Scientist: The target is a bacterial dehydrogenase: MNSMYFEDFKIGQKFTTLTRTITDTDITDFVELTGISSPLFMDEEFAKKSIHKGRIAPGPLTFSLAMGLFTRLGIFEETVMAFLGMDGMRLSVPIKPGDTIRVEIEITEKKETKKQDRGVIKEKYRVINQRDETVMMYEMSHLTKRRQ

The starting minibinder is: NEYPESQKQGEIWFRFYIIVRIIFYLRDRDITKEELRKSLSFGARQFEIPEVKESLLEFIEERLAKVS

Structure prediction before any mutation:
């Protein structure tokens, strides 16, 4: 997919990424490198007795994999001028080893700016598992080039 | 100033993304360390606030310095 300029986006426009399976190795590598550990992530017997009935992935790992899927779309690759920020992060359904995710993105806002070479695009992200459940949501905004 | 909290939240989550990219680099070695550095630094430079950009660029270099 090619980079999109401000004028190319439409409010309500949707994008869907490819999929990615989250593995046990992903969880253990993330915990080892970050130190963000919990028996819910690492101890099978403890996690089986929890409300989740099995080990779960750390939220930050799920987000990072979702961002990898998003960047492969390439819609901002050559047209982004600035990342303006992120809001509204919510986790709702846990991810377990073997679960597969995709990201669905909706353009929610286009805002013109005083400088005419750019504009602001706001996007809503839904990380969705293989059962069509939303597991994570967040919003991002990008300062985006206009065509010259 | 218009996005101070949203920049801070973006920074926190982008640091995790940096770590995950380094994990995949260590597993796969399908790009060079310099290509990884350029990719991560490009993302960091997109942040609006100069102090956030500098903090993220420093974090990238600190983590990459530990990578063979």
């Amino acid at each position: 997919m090619n980079s999109m300029y401000f004028e190319d986006f439409k409010i309500g426009q949707k994008f869907t990424t490819l999929t990615r399976t989250i593995t046990d190795t992903d969880i253990t590598d993330f915990v080892e490198l970050t130190g963000i550990s919990s028996p819910l992530f690492m101890d099978e017997e403890f996690a089986k007795k929890s409300i989740h009935k099995g080990r779960i992935a750390p939220g930050p790992l799920t987000f990072s994999l979702a961002m990898g899927l998003f960047t492969r779309l390439g819609i901002f690759e050559e047209t982004v001028m600035a990342f303006l920020g992120m809001d509204g992060m919510r986790l709702s359904v846990p991810i377990k080893p073997g679960d597969t995710i995709r990201v669905e993105i909706e353009i929610t806002e286009k805002k013109e700016t005083k400088k005419q070479d750019r504009g602001v695009i706001k996007e809503k992200y839904r990380v969705i598992n293989q059962r069509d459940e939303t597991v994570m949501m967040y919003e991002m905004s990008h300062l985006t080039k206009r065509r010259q | 100033n218009e996005y101070p909290e949203s920049q801070k939240q973006g920074e926190i989550w982008f640091r995790f993304y940096i770590i995950v990219r380094i994990i995949f680099y260590l597993r796969d070695r399908d790009i060079t360390k310099e290509e990884l550095r350029k990719s991560l630094s490009f993302g960091a430079r997109q942040f609006e606030i100069p102090e956030v950009k500098e903090s993220l660029l420093e974090f990238i270099e600190e983590r990459l310095a530990k990578v063979s």

Colleague: All structures and binding effects here are computed estimates, untested by experiment.

Scientist: With binder mutations Q9L and F42P, the design binds about as well as the start. True or false?

Colleague: False; predicted binding is far weaker, so the start remains the working design. Binder Q9 grazes target M86 through G88, and F42 rests against target V80. The variant has no reliable pose. Proline may disrupt helix 2, though its effect isn't isolated.

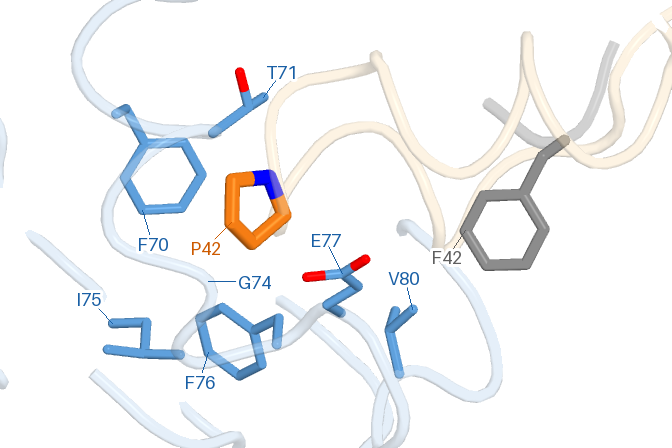
F42P, overlaid on the earlier pose near target E77 and V80, with the old side chain gray, the new orange and target residues blue. These views use one predicted model apiece and draw its polar contacts as dashes; only those that persist from model to model count as bonds in the text.

Scientist: What do F16Y and I49D do to binding strength?

Colleague: Predicted strength increases, making this the working design. Y16 keeps phenylalanine's contacts with target F30, I36, P60 and S64, while position 49 makes no stable contact either way. Binder S6 gains a hydrogen bond to target D87, but R27 loses one to target T25, and F42 leaves target V80. These contacts don't clearly explain the gain.

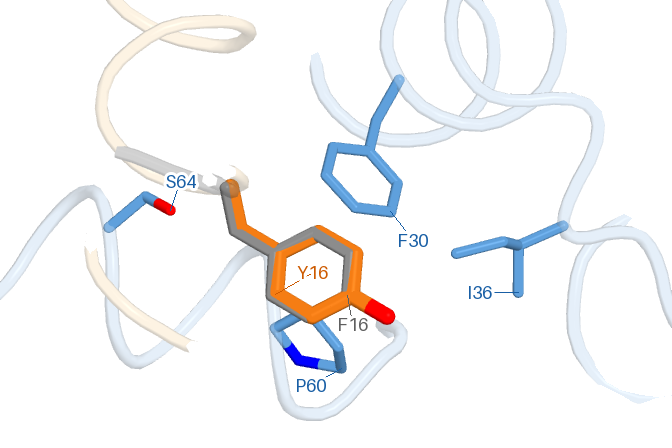
F16Y beside target F30, I36, P60 and S64.

Scientist: Are Y3F, F42K, G43L and E48A bad news for binding?

Colleague: No, modeled binding rises, and all four join the working design. Positions 3 and 48 loosen on target L84, but A48 keeps the backbone hydrogen bond to target F83. Positions 42 and 43 hardly engage. The binder's unchanged F14 now nestles against target F63, F83 and M140. That hydrophobic burial may explain the gain, though no single mutation can be credited.

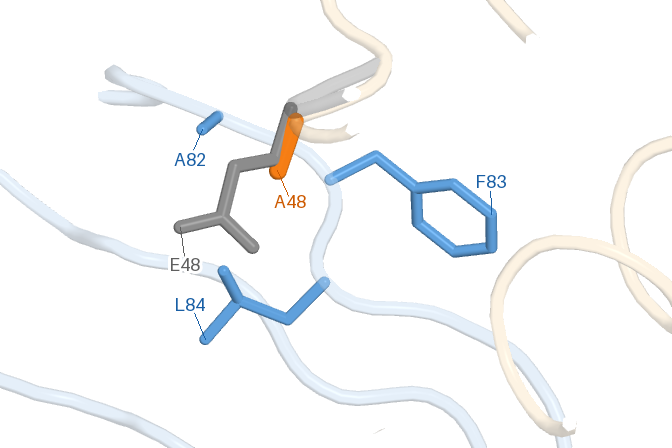
E48A beside target A82, F83 and L84.

Scientist: True or false: Q7D with F24L leaves binding about the same?

Colleague: False; it's predicted to be far worse. Binder Q7 hydrogen-bonds to the backbone of target F83 and L84, which the shorter aspartate fails to do. L24 gives up the ring's packing on target L65. Binder S6 and Q9 also lose contacts with target D87 and M86, respectively.

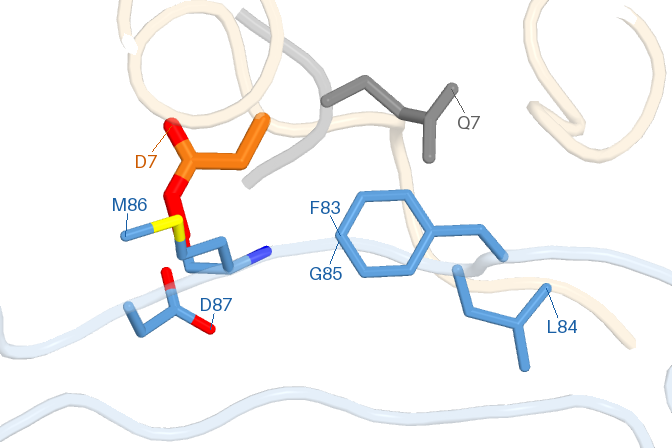
Q7D beside target F83 through D87.

Scientist: How do S6L and F47V affect binding?

Colleague: Computed strength drops sharply, with no dependable pose. Binder S6 fits against target G85 and hydrogen-bonds to target M86 and D87, while F47 leans on target F83. Leucine lacks serine's hydroxyl and may crowd that strand; valine may not reach as far as the ring.

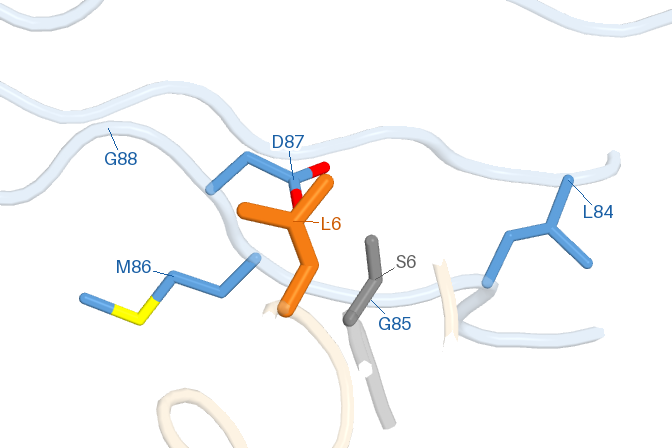
S6L, overlaid on the earlier pose near target L84 through G88.

Scientist: Do Q9H and Y16S hurt?

Colleague: No, the prediction is about level, so the working design stays. H9 trades packing on target M86 for hydrogen bonds to that residue's backbone and target D87. S16 loses target I36 but keeps target F30, P60 and S64. Either the ring is dispensable or the new bonds compensate.

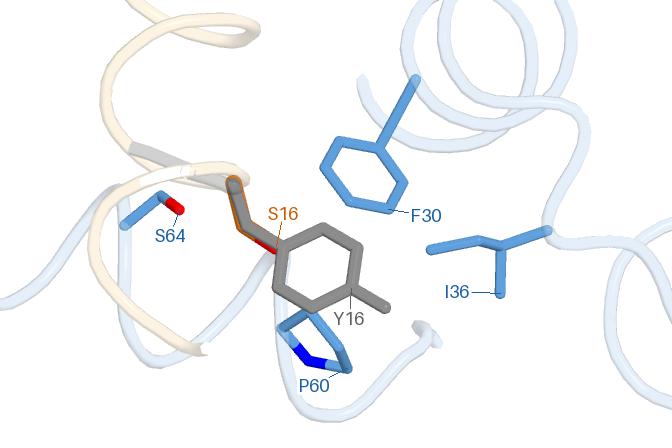
Y16S beside target F30, I36, P60 and S64.

Scientist: Suppose I claim F3L, S6N, R27L and K42M together match the working design.

Colleague: False; expected binding is much weaker, and the variant can't be reliably placed. Binder F3 and K42 only skim the target, so the other mutations are likelier causes. Leucine cannot replace R27's salt bridges to target D26 and D29, and asparagine may fit poorly beside target G85.

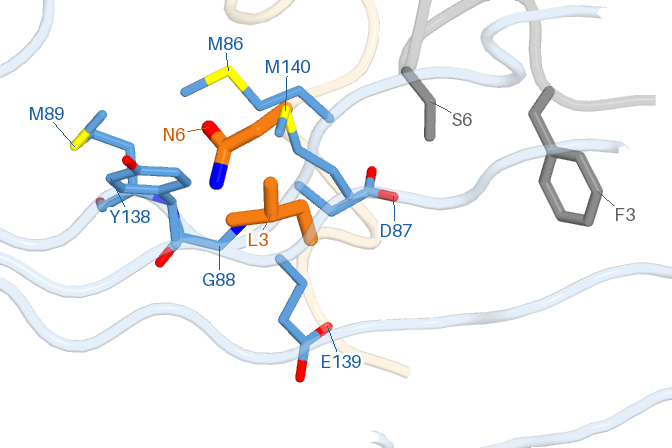
S6N and F3L, overlaid on the earlier pose near target M86, D87 and M140.

Scientist: Identify the impact of Q7R, F14Y, I23V and F24E.

Colleague: Predicted binding decreases greatly. R7 loses glutamine's bonds to the target backbone. Y14 keeps only target M67, perhaps because its hydroxyl suits that hydrophobic patch poorly, and the shorter V23 loses target F30. E24 swaps packing on target L65 for a salt bridge with target R20, which doesn't rescue the combination.

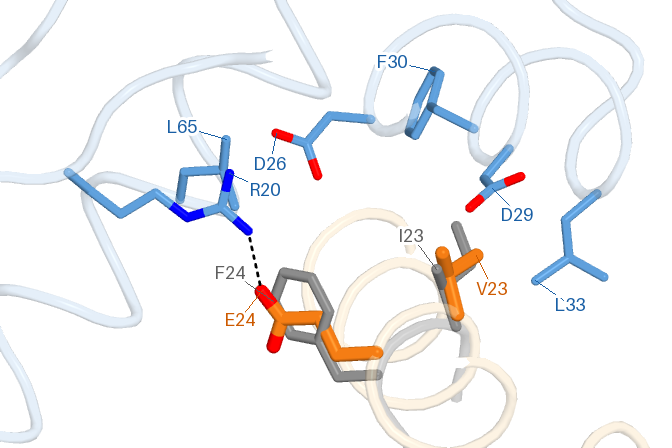
I23V and F24E beside target R20, D29, F30, L33 and L65.

Scientist: Are S6T, Q9L, V20E and F47M bad news?

Colleague: Yes, modeled binding suffers badly, and no trustworthy pose emerges. Binder V20 sits against target F30 and S64, where glutamate would probably bury a charge. The other mutations alter residues contacting the target's F83 to D87 strand, so blame may be shared.

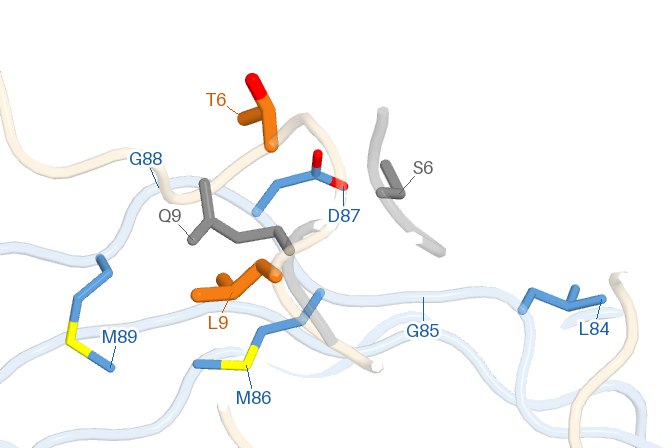
S6T and Q9L, overlaid on the earlier pose near target L84 through M89.

Scientist: Q7K with R27A binds about as well as the working design. True or false?

Colleague: False; it's predicted to bind far worse, with its placement uncertain. Alanine removes the charge that pairs with target D26 and D29, and lysine lacks the amide that Q7 presents to the backbone of target F83 and L84.

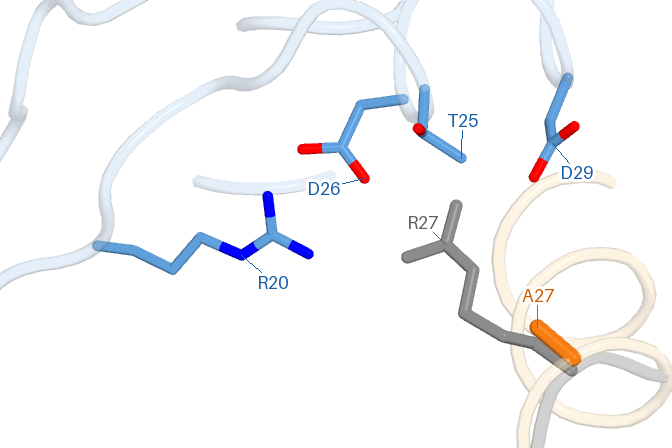
R27A, overlaid on the earlier pose near target R20, T25, D26 and D29.

Scientist: What follows from W13N, Y17L, I19H and R63V?

Colleague: Computed binding falls steeply, leaving no credible pose. Binder W13 covers target G59, P60, F63, M86 and M89, a surface asparagine probably cannot fill. Y17 lies against target S64 and M67, and I19 against target L33 and T34, so more packing is at risk. R63 merely brushes target L33.

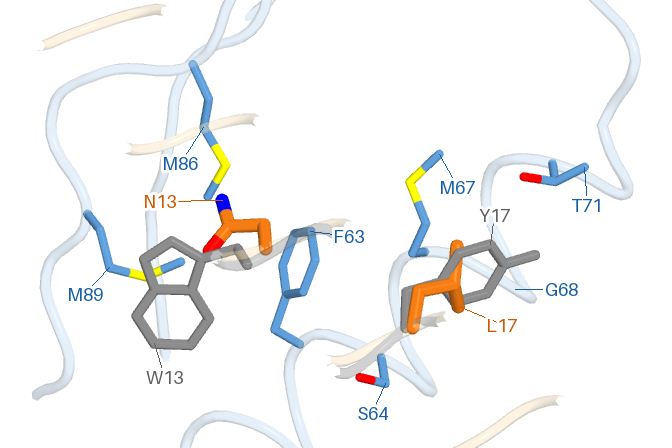
W13N and Y17L, overlaid on the earlier pose near target F63, S64, M67, M86 and M89.

Scientist: Does binding suffer with F3M, V20T, I23V and R27K?

Colleague: Yes, severely, in the prediction. T20 gains a hydrogen bond to target S64, but binder positions 16, 20 and 23 all stop packing against target F30. K27 bridges to target D29 but misses target D26, and M3 stays peripheral. Conservative mutations apparently add up.

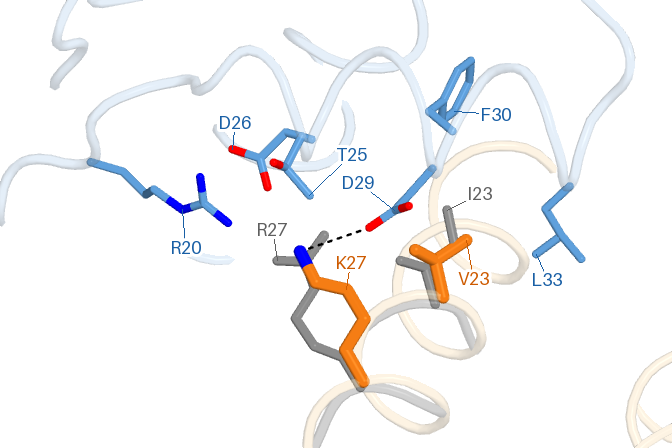
R27K and I23V beside target D26, D29, F30 and L33.

Scientist: True or false: F3Y, F14M, Y17I and A48R make little difference?

Colleague: False; expected binding is far weaker, and the pose is unresolved. Binder F14 and Y17 both meet target M67, and losing their rings may hollow out the interface. A48 bonds through its backbone, which arginine could in principle preserve.

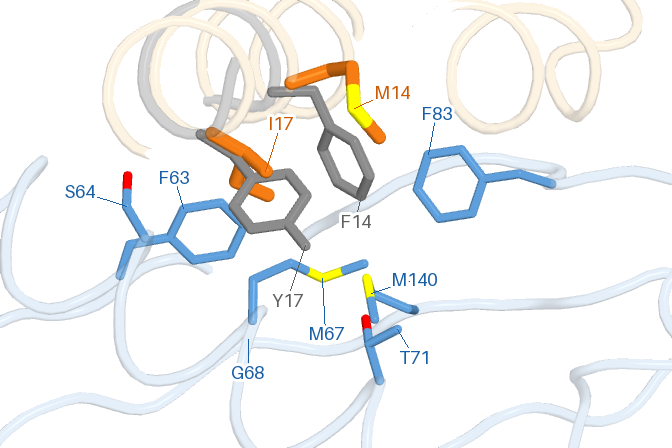
F14M and Y17I, overlaid on the earlier pose near target F63, S64, M67, F83 and M140.

Scientist: What's the effect of S6D and V20A?

Colleague: Predicted strength decreases. D6 keeps the backbone bond to target M86, but replaces a hydrogen bond to target D87 with two negative charges close together. The smaller A20 scarcely reaches target F30 and S64. Either could contribute.

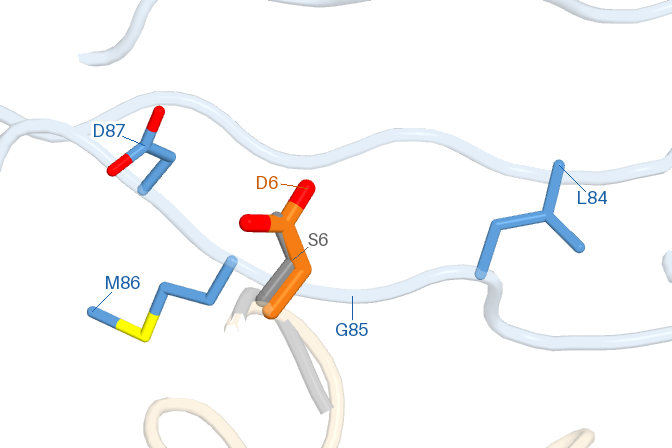
S6D beside target L84, G85, M86 and D87.

Scientist: Do W13L, Y16V, Q46W and A48W spell trouble?

Colleague: Yes, modeled binding is much worse. L13 retains only target F63 and M86, V16 loses target I36 and S64, and binder F14 loses target F63, F83 and M140. The new tryptophans add packing on target E77, A82, L84 and L143, and binder K42 pairs with target E77, but these gains apparently can't replace the central packing.

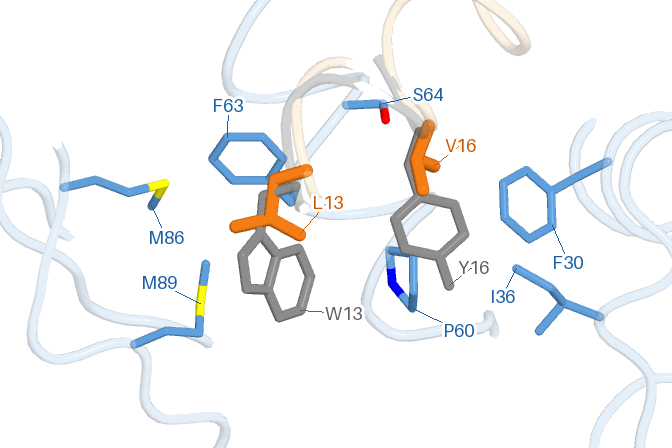
W13L and Y16V beside target F30, I36, P60, F63 and M86.

Scientist: Q7E with Q46A equals the working design in binding. True or false?

Colleague: False; predicted binding is weaker. E7 touches target L84 but loses the hydrogen bonds, as aspartate and arginine do, suggesting that glutamine's amide matters. A46 retains its backbone bond to target F83 while losing the packing against target V80.

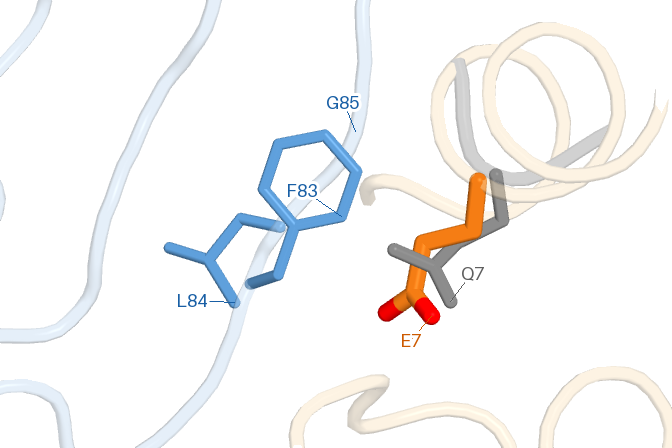
Q7E beside target F83, L84 and G85.

Scientist: How does binding respond to G10Y, I19S, F24W and Q46F?

Colleague: Computed strength decreases. Y10 adds packing around target F83 and M140 while binder F14 loses its hold there, suggesting competition for space. S19 largely lets go of target L33 and T34. W24 keeps target L65 and F46 adds packing on target M81 and F83, without offsetting the losses.

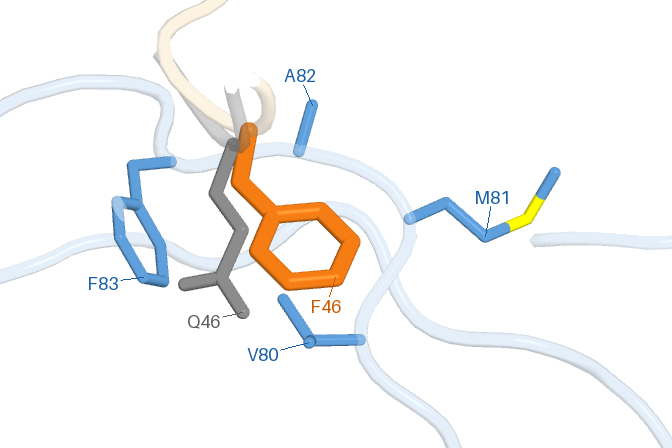
Q46F beside target V80, M81, A82 and F83.

Scientist: Are G10A and A48K bad news?

Colleague: No, the prediction is roughly neutral, and neither is kept. A10 reaches target F83, and K48 lies along target A82 and L84 with its backbone bond intact. The added contacts bring no clear benefit.

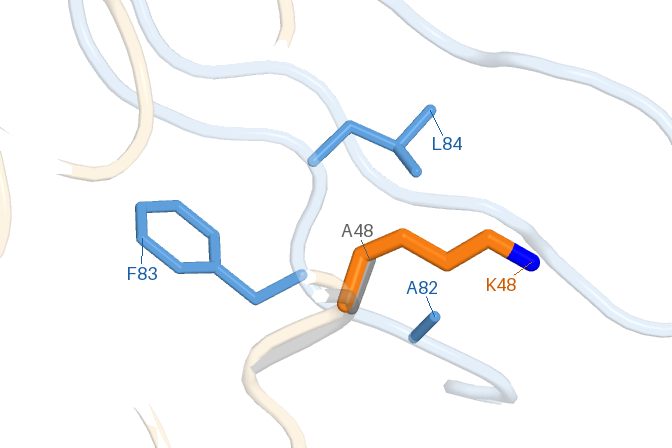
A48K beside target A82, F83 and L84.

Scientist: Which design comes out best?

Colleague: The one carrying Y3F, F16Y, F42K, G43L, E48A and I49D, with a confidently modeled interface and far better predicted binding than the start: NEFPESQKQGEIWFRYYIIVRIIFYLRDRDITKEELRKSLSKLARQFADPEVKESLLEFIEERLAKVS

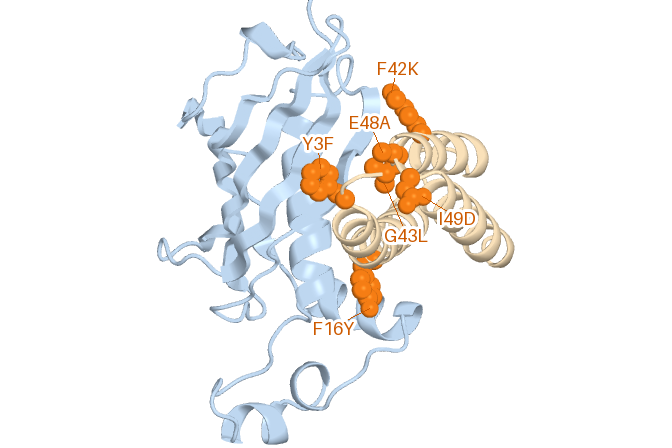
The final complex, with the target pale blue, the binder pale orange and side chains differing from the start as orange spheres.

Scientist: So what does this target want from a binder?

Colleague: The mutations come in groups, so individual roles are inferred. The predictions favor a hydrophobic face on binder helix 1: aromatic W13, F14 and Y17 around target F63 and M67, aliphatic I19, V20 and I23 around target F30 and L33, and F24 on target L65. They favor polar anchors on either side: small S6 and amide-bearing Q7 on the target's strand, and R27 pairing with target D26 and D29.

Binder positions 46 to 48 hold target F83 through backbone bonds and F47's ring, while positions 16 and 48 appear tolerant of different side chains. The predictions argue against negative charge beside target D87, polar replacements for binder V20, and trading central packing for bulk at the edges.